Target, the heme-degrading monooxygenase HmoA from Propionivibrio: MFKVILKRTVPAGKEKELLALVTQLRIGASGQEGYISGETLHNSAKPEEYVVISIWDSEKSWLDWLASEARIAVQTQIDELLGTPTICESYVYPHMTHTV

Starting antibody Fv: VH: QVQLQQSGAELMKPGASVKISCKSTGYIFAYYFTEWIKQRPGHGLEWIGEIFPGFGITNYNEKFKGKATFTADTSSNTAYMQLSSLTFEDSAVYYCARLKRYSKSDSTDYWGQGTSVTVSS VL: DIVMTQSPSSLSASLGGRVTITCKASQDIGHNVGWYQHRPGKGPRLLIHYFKKLQPGIPSRFSGGGSGRDYSFNISNLEPEDIATYYCLQYYYGTTFGGGTKLEIK

A model of the two together, with the target as the first chain:
Amino acid sequence: MFKVILKRTVPAGKEKELLALVTQLRIGASGQEGYISGETLHNSAKPEEYVVISIWDSEKSWLDWLASEARIAVQTQIDELLGTPTICESYVYPHMTHTV
Amino acid sequence: QVQLQQSGAELMKPGASVKISCKSTGYIFAYYFTEWIKQRPGHGLEWIGEIFPGFGITNYNEKFKGKATFTADTSSNTAYMQLSSLTFEDSAVYYCARLKRYSKSDSTDYWGQGTSVTVSS
Amino acid sequence: DIVMTQSPSSLSASLGGRVTITCKASQDIGHNVGWYQHRPGKGPRLLIHYFKKLQPGIPSRFSGGGSGRDYSFNISNLEPEDIATYYCLQYYYGTTFGGGTKLEIK
């Protein structure tokens, strides 16, 4: 399991357009091999701060999506809309052996 | 239209470090992996690793961990590879490239012209 | 890392002839293999993508095939400009070149 957290700052008045574009990303990602799920949230105290939490069966599946032209086309529109970059953080579950 | 332009040849001494640049034009640099490949005569091509500038994701061939370090500057559309603790085995031509990796795309590979690094005493 | 074992390491053939180069992956790579030409004094050139897809502008005398772990690359009707080193490349997980095949034409 490979979990990705995508962070975006959404200026006031651009929420509807952003959510439409994120929906397009989710539709595209749902057709990608290895996609598991995704959800879109915003920070309860800072509602301009949005996150998408997406789950993939592997890092390979995520990297294949990340480099896909379908994703790039929509992400280009998101970047133009927001004027600030999307921040990506990725996580894996700890291995069965507990290592520091 | 798509172009990767690399920095010029480097003549280096053992133990030094060198930084190779790869400037991209004709596409949005932040949205694509930039690959680094070593070509050493008699040893073939070796994939060193890659960087995804938009998210700062790096992947290294295990053989080159500790030898190569990738950075990128999205404002200048430039990827960098630093090679540390140079030895004569690091003498090679180094390429940056945007490799075609996905069967769903009709795009092709784009390669830089190569940067020759020569390590001699 | 996925190892790509390429065979042969070198070969010599006649003009108009045919050659076959193979790569065996250390695991199933799901057709995620490309074939590259590296001519002396030139940069590498992608010939075949996704095990059998010929790139635009590449002559049909180049071809690829295989499945699972076992992949092949063929050149028919050899021409003098085919003197080069040829590489397979897997991109299923990470990225790994084969050891290369140096082609000479006698």

The site is a mostly helical surface running from target E59 to D79, bordered by strand residues L6 and C88 and loop residues E33 and T86. Numbering is sequential along each chain, and antibody residues are marked VH or VL. All structures and binding outcomes here are computational estimates, and none has been measured. The starting design is the first incumbent, the best design so far, on which each variant is built and against which it is judged.

What does VH Y31W+F33M+F55V do?

It is predicted to bind far worse, with no reliable placement on the target. In CDR-H1, VH Y31 lies against target I72, T76 and D79 and hydrogen-bonds to D79, while VH F33 rests on L66 and A67. In CDR-H2, VH F55 touches target L6, W62, L66, T86 and C88. Three aromatic contacts change together, so the loss cannot be assigned to one.

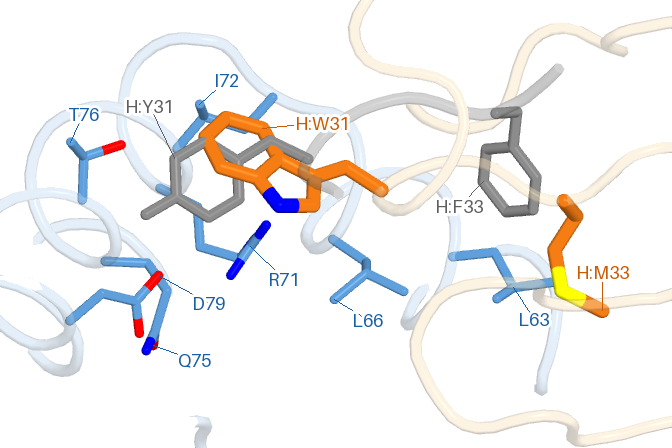
VH Y31W+F33M near target L66, I72, T76 and D79, with old side chains gray, new ones orange and target residues blue. Throughout, dashed lines are the polar contacts of just the one model drawn; only those that persist from model to model count as bonds in the text.

How does VH Y32K + VL Y92Q compare?

It ranks worse. VH K32 keeps the tyrosine's contact with target I72 and adds a salt bridge to E69, while VL Q92, in CDR-L3, still leans on target K60. Other VH residues gain contacts with target L63, E69 and R71. These gains leave the decline unexplained, but show that a new charge pair does not guarantee a better prediction.

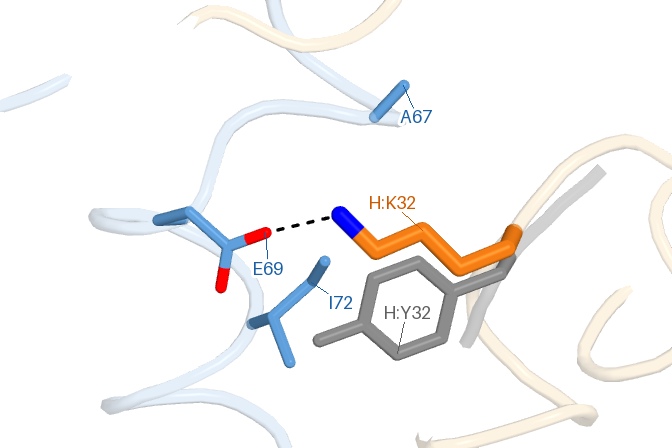
VH Y32K beside target A67, E69 and I72.

What about VH F33I alone?

Predicted binding is greatly reduced, and the complex becomes uncertain. Isoleucine is hydrophobic, but its short, branched shape probably cannot cover target L66 and A67 as the flat ring does.

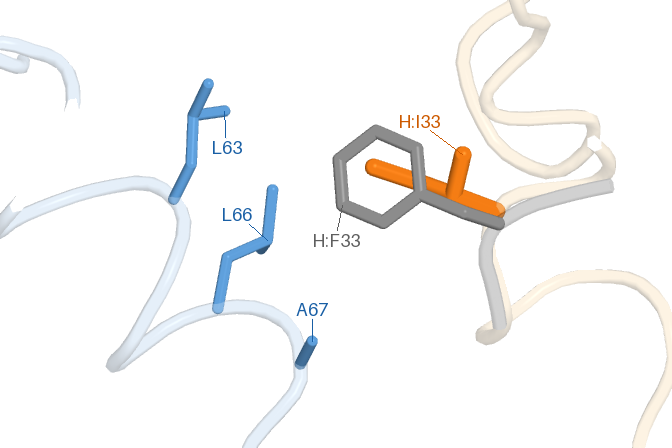
VH F33I, overlaid on the incumbent's pose, near target L63, L66 and A67.

What follows from VH Y31L?

The mutation is predicted to be highly damaging, leaving no dependable binding geometry. Leucine offers neither a ring to lay along target I72 and T76 nor a hydroxyl for D79, and either loss could matter.

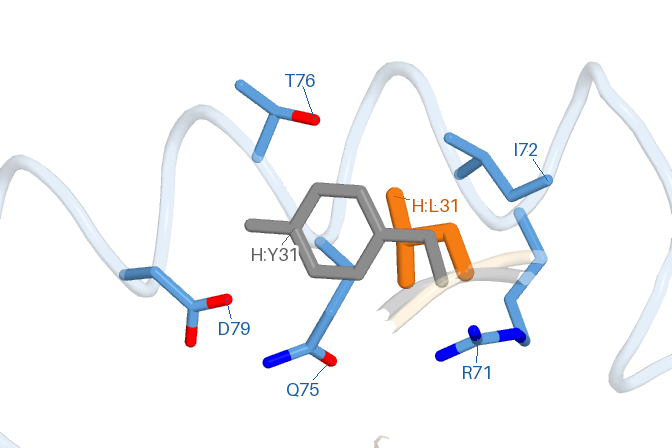
VH Y31L in the incumbent's pose, with target I72, T76 and D79.

How does VH Y31R+S105D fare?

It ranks far worse and cannot be positioned with confidence. Arginine could in principle pair with target D79, but it gives up the tyrosine's shape. In CDR-H3, VH S105 hydrogen-bonds to target E69, and aspartate would bring a like charge there. The two effects are not separated.

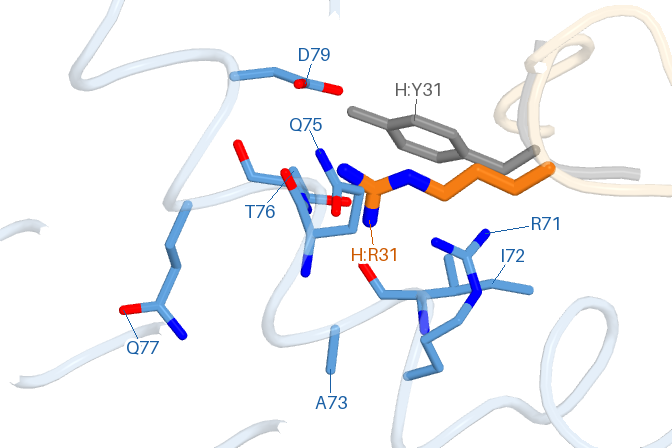
VH Y31R superimposed on the incumbent's pose, near target I72, T76 and D79.

What happens with VH Y31L+I57S+S107A?

This variant is predicted to bind much more weakly, without a settled pose. In the incumbent, VH I57 only grazes target W62, L63 and L66, and VH S107 only brushes E69. Since VH Y31L causes a large loss alone, we learn only that these two peripheral changes do not rescue it.

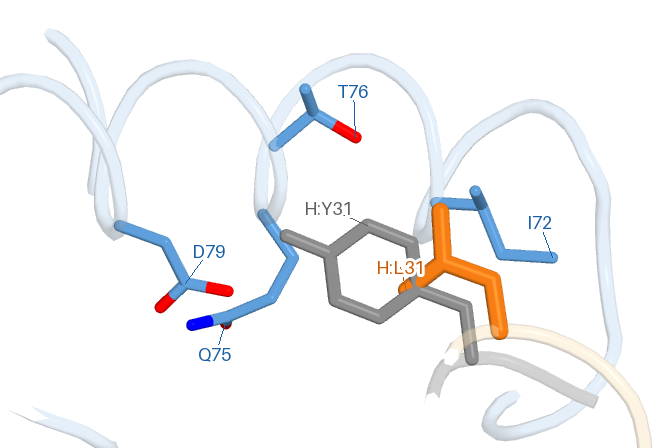
VH Y31L placed in the incumbent's pose beside target I72, Q75, T76 and D79.

Where does VH F33R lead?

Predicted binding is sharply reduced, and no convincing complex emerges. Target L66 and A67 offer a nonpolar surface with no side-chain charge to satisfy arginine, so burying it there would probably be costly.

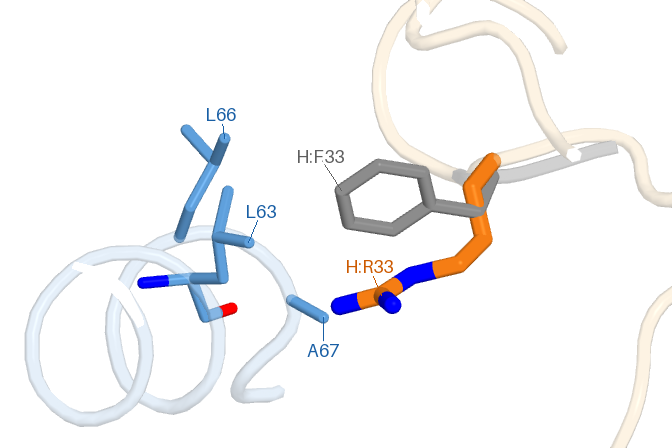
VH F33R overlaid on the incumbent's pose, facing target L63, L66 and A67.

And VH Y31G+Y102F?

The pair is predicted to be very damaging, and the antibody's placement is unresolved. Glycine removes the whole side chain that meets target I72, T76 and D79. VH Y102, in CDR-H3, sits against target D64 and A67, and phenylalanine cannot make its hydrogen bond to D64. The earlier losses at VH 31 make glycine a likely cause, leaving VH Y102F unjudged.

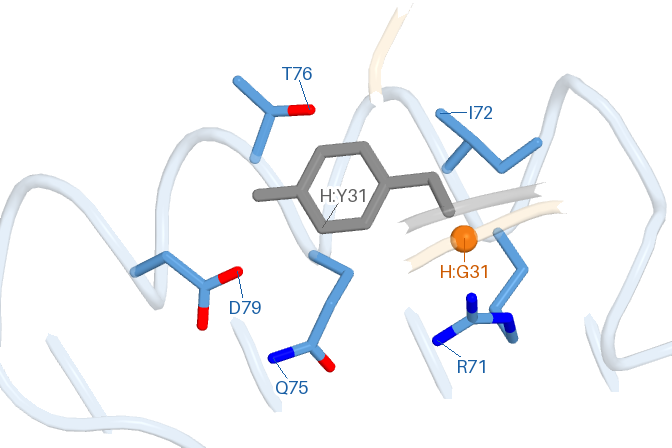
VH Y31G mapped onto the incumbent's pose, near target I72, T76 and D79.

What is the effect of VH F33W+F52V + VL Y92E?

It is predicted to bind far worse, with no trustworthy pose. VH F33 and VH F52, in CDR-H2, both press on target L66, so enlarging one and shrinking the other may spoil their shared fit. VL E92 might complement target K60, but any benefit is hidden.

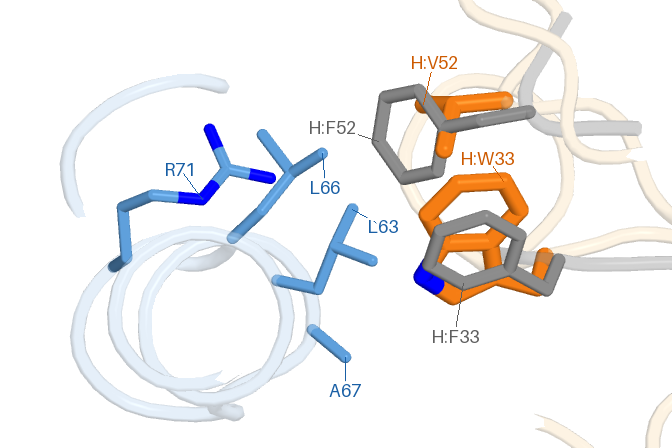
VH F33W+F52V near target L63, L66, A67 and R71.

How does VH F55E perform?

It ranks much worse, with its orientation left in doubt. The phenylalanine occupies a largely nonpolar patch formed by target L6, W62, L66, T86 and C88. Glutamate likely loses that packing and pays to shed the water around its charge.

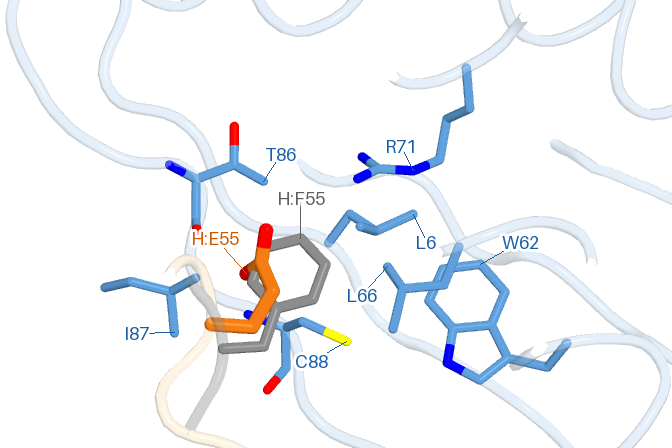
VH F55E among target L6, W62, L66, T86 and C88.

What does VH Y31E bring?

It is predicted to bind far more weakly and finds no well-defined pose. A ring that hydrogen-bonds to target D79 becomes an acid that could repel it. Uncharged leucine also fares badly here, so losing the tyrosine may be explanation enough.

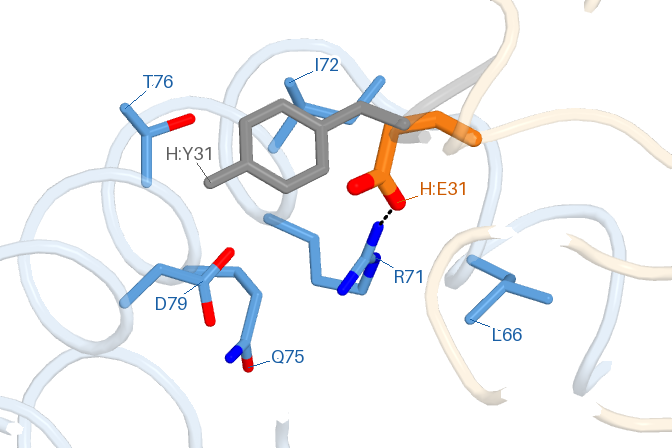
VH Y31E near target I72, Q75, T76 and D79.

What comes of VH F33Y?

Predicted binding is greatly reduced, with no secure placement. The only addition is a hydroxyl, which suggests that the space by target L66 and A67 is too snug or too nonpolar for it. Together with the isoleucine and arginine results, this points to a specific preference for phenylalanine.

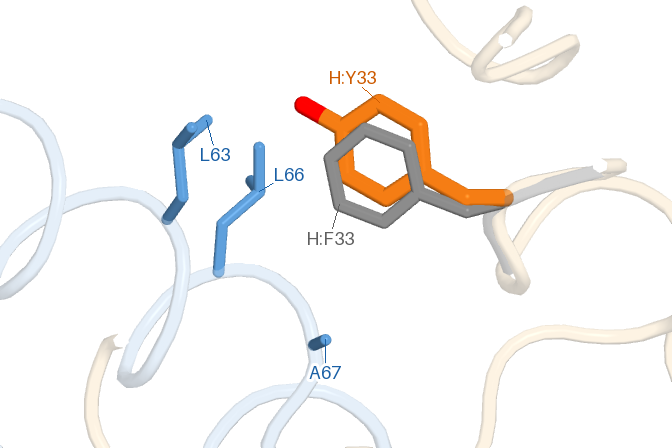
VH F33Y laid over the incumbent's pose, with target L63, L66 and A67.

How does VH F55Y+T58I+S105E turn out?

It is predicted to bind better and becomes the incumbent. VH Y55 keeps a ring against target W62, L66, T86 and C88, though it no longer packs against L6. VH 58 has no consistent target contact before or after. VH E105 trades serine's hydrogen bond to target E69 for packing on S68 and E69 and hydrogen bonds to the backbone of E69 and A70. VH Y32 also gains packing and a hydrogen bond with target E69.

The added contacts may outweigh the like charges of VH E105 and target E69, but no single mutation can be credited.

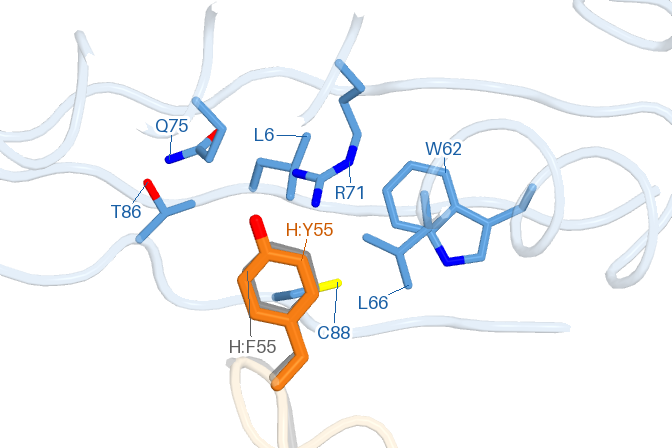
VH F55Y with target L6, W62, L66, R71, T86 and C88.

What does VL Y92S do on this background?

It is predicted to be advantageous and is carried forward. The tyrosine rests on target K60, whereas serine hardly reaches it, and VH Y31 regains packing against target D79. A smaller residue at this edge may let the VH loops seat better, although the contacts do not establish that.

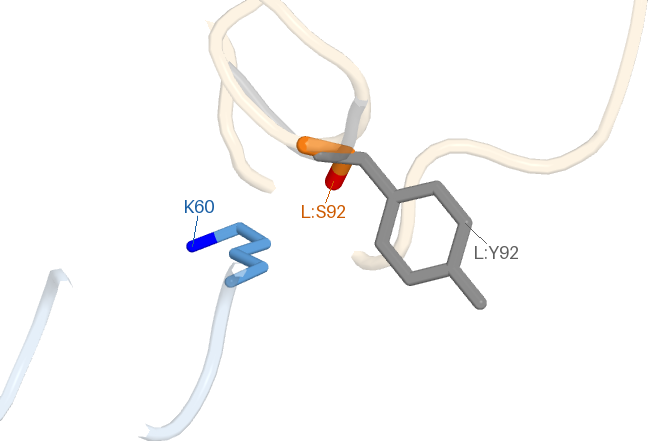
VL Y92S beside target K60.

What about VH Y32S+F33L+R101I?

It ranks far worse than the incumbent, and its pose is unreliable. Serine removes the ring that meets target E69 and I72, leucine replaces the one now on L63, L66 and A67, and CDR-H3 loses the arginine lying on target A67. The sensitivity of VH 33 makes leucine a plausible, unproven cause.

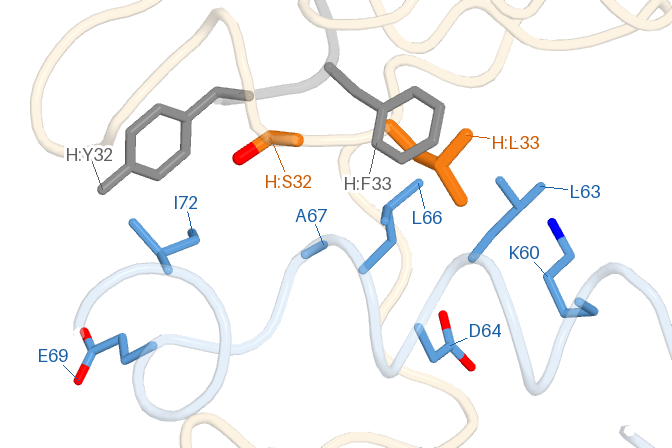
VH Y32S+F33L near target L63, L66, A67, E69 and I72.

How does VH R101I + VL Y93S compare?

Predicted binding is improved, and both mutations are kept. VH 101 gives up its contact with target A67 and makes a hydrogen bond to K60 through its backbone. VH Y102 now packs against target L63, D64 and A67, while VH E105 loses its bond to the A70 backbone. VL 93 has no lasting target contact in either form.

A resettled CDR-H3 could explain the gain, though neither mutation is isolated. The result also suggests that the CDR-H1 changes drove the preceding variant's loss.

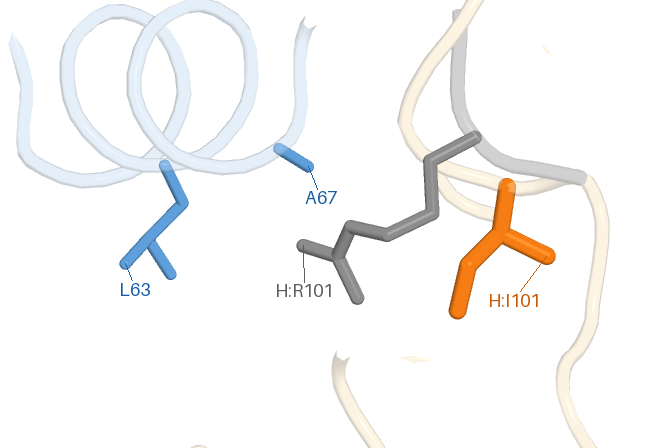
VH R101I near target L63 and A67.

The best design overall carries VH F55Y+T58I+R101I+S105E + VL Y92S+Y93S and ranks far better than the start: VH: QVQLQQSGAELMKPGASVKISCKSTGYIFAYYFTEWIKQRPGHGLEWIGEIFPGYGIINYNEKFKGKATFTADTSSNTAYMQLSSLTFEDSAVYYCARLKIYSKEDSTDYWGQGTSVTVSS VL: DIVMTQSPSSLSASLGGRVTITCKASQDIGHNVGWYQHRPGKGPRLLIHYFKKLQPGIPSRFSGGGSGRDYSFNISNLEPEDIATYYCLQYSSGTTFGGGTKLEIK

Its interface is confidently modelled and includes a hydrogen bond from VH Y55 to target R71, a salt bridge from VH K104 to target E33, and a backbone hydrogen bond between VL Y91 and target K60.

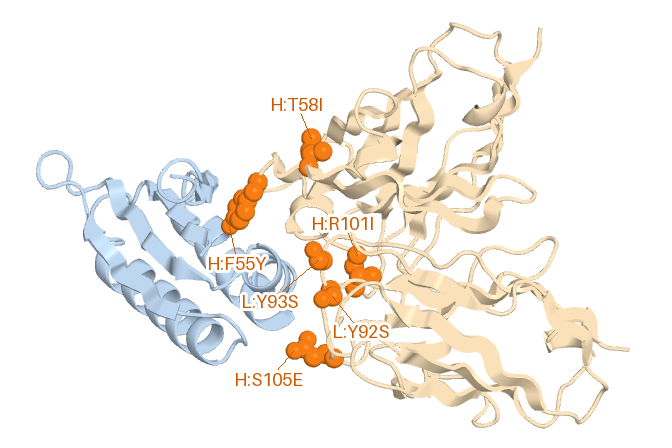
The whole final complex, with the target pale blue, the antibody pale orange and side chains that differ from the start as orange spheres.

For this target, the predictions favor aromatic rings along the helical surface. VH 31 needs tyrosine to cover target I72 and T76 and bond to D79, and VH 33 needs phenylalanine against L66 and A67. VH 55 suits phenylalanine or tyrosine against target L66, T86 and C88. VH Y32 on target E69 and I72, VH F52 on L66, and VH Y102 across K60, L63, D64 and A67 support this core, though none is tested alone.

At the edge, the predictions favor serine over tyrosine at VL 92 and accept VH I101 and VH E105 in combination with other mutations. They argue against exchanging the rings at VH 31 or 33 for aliphatic or charged side chains, adding even a hydroxyl at VH 33, or putting an acid at VH 55.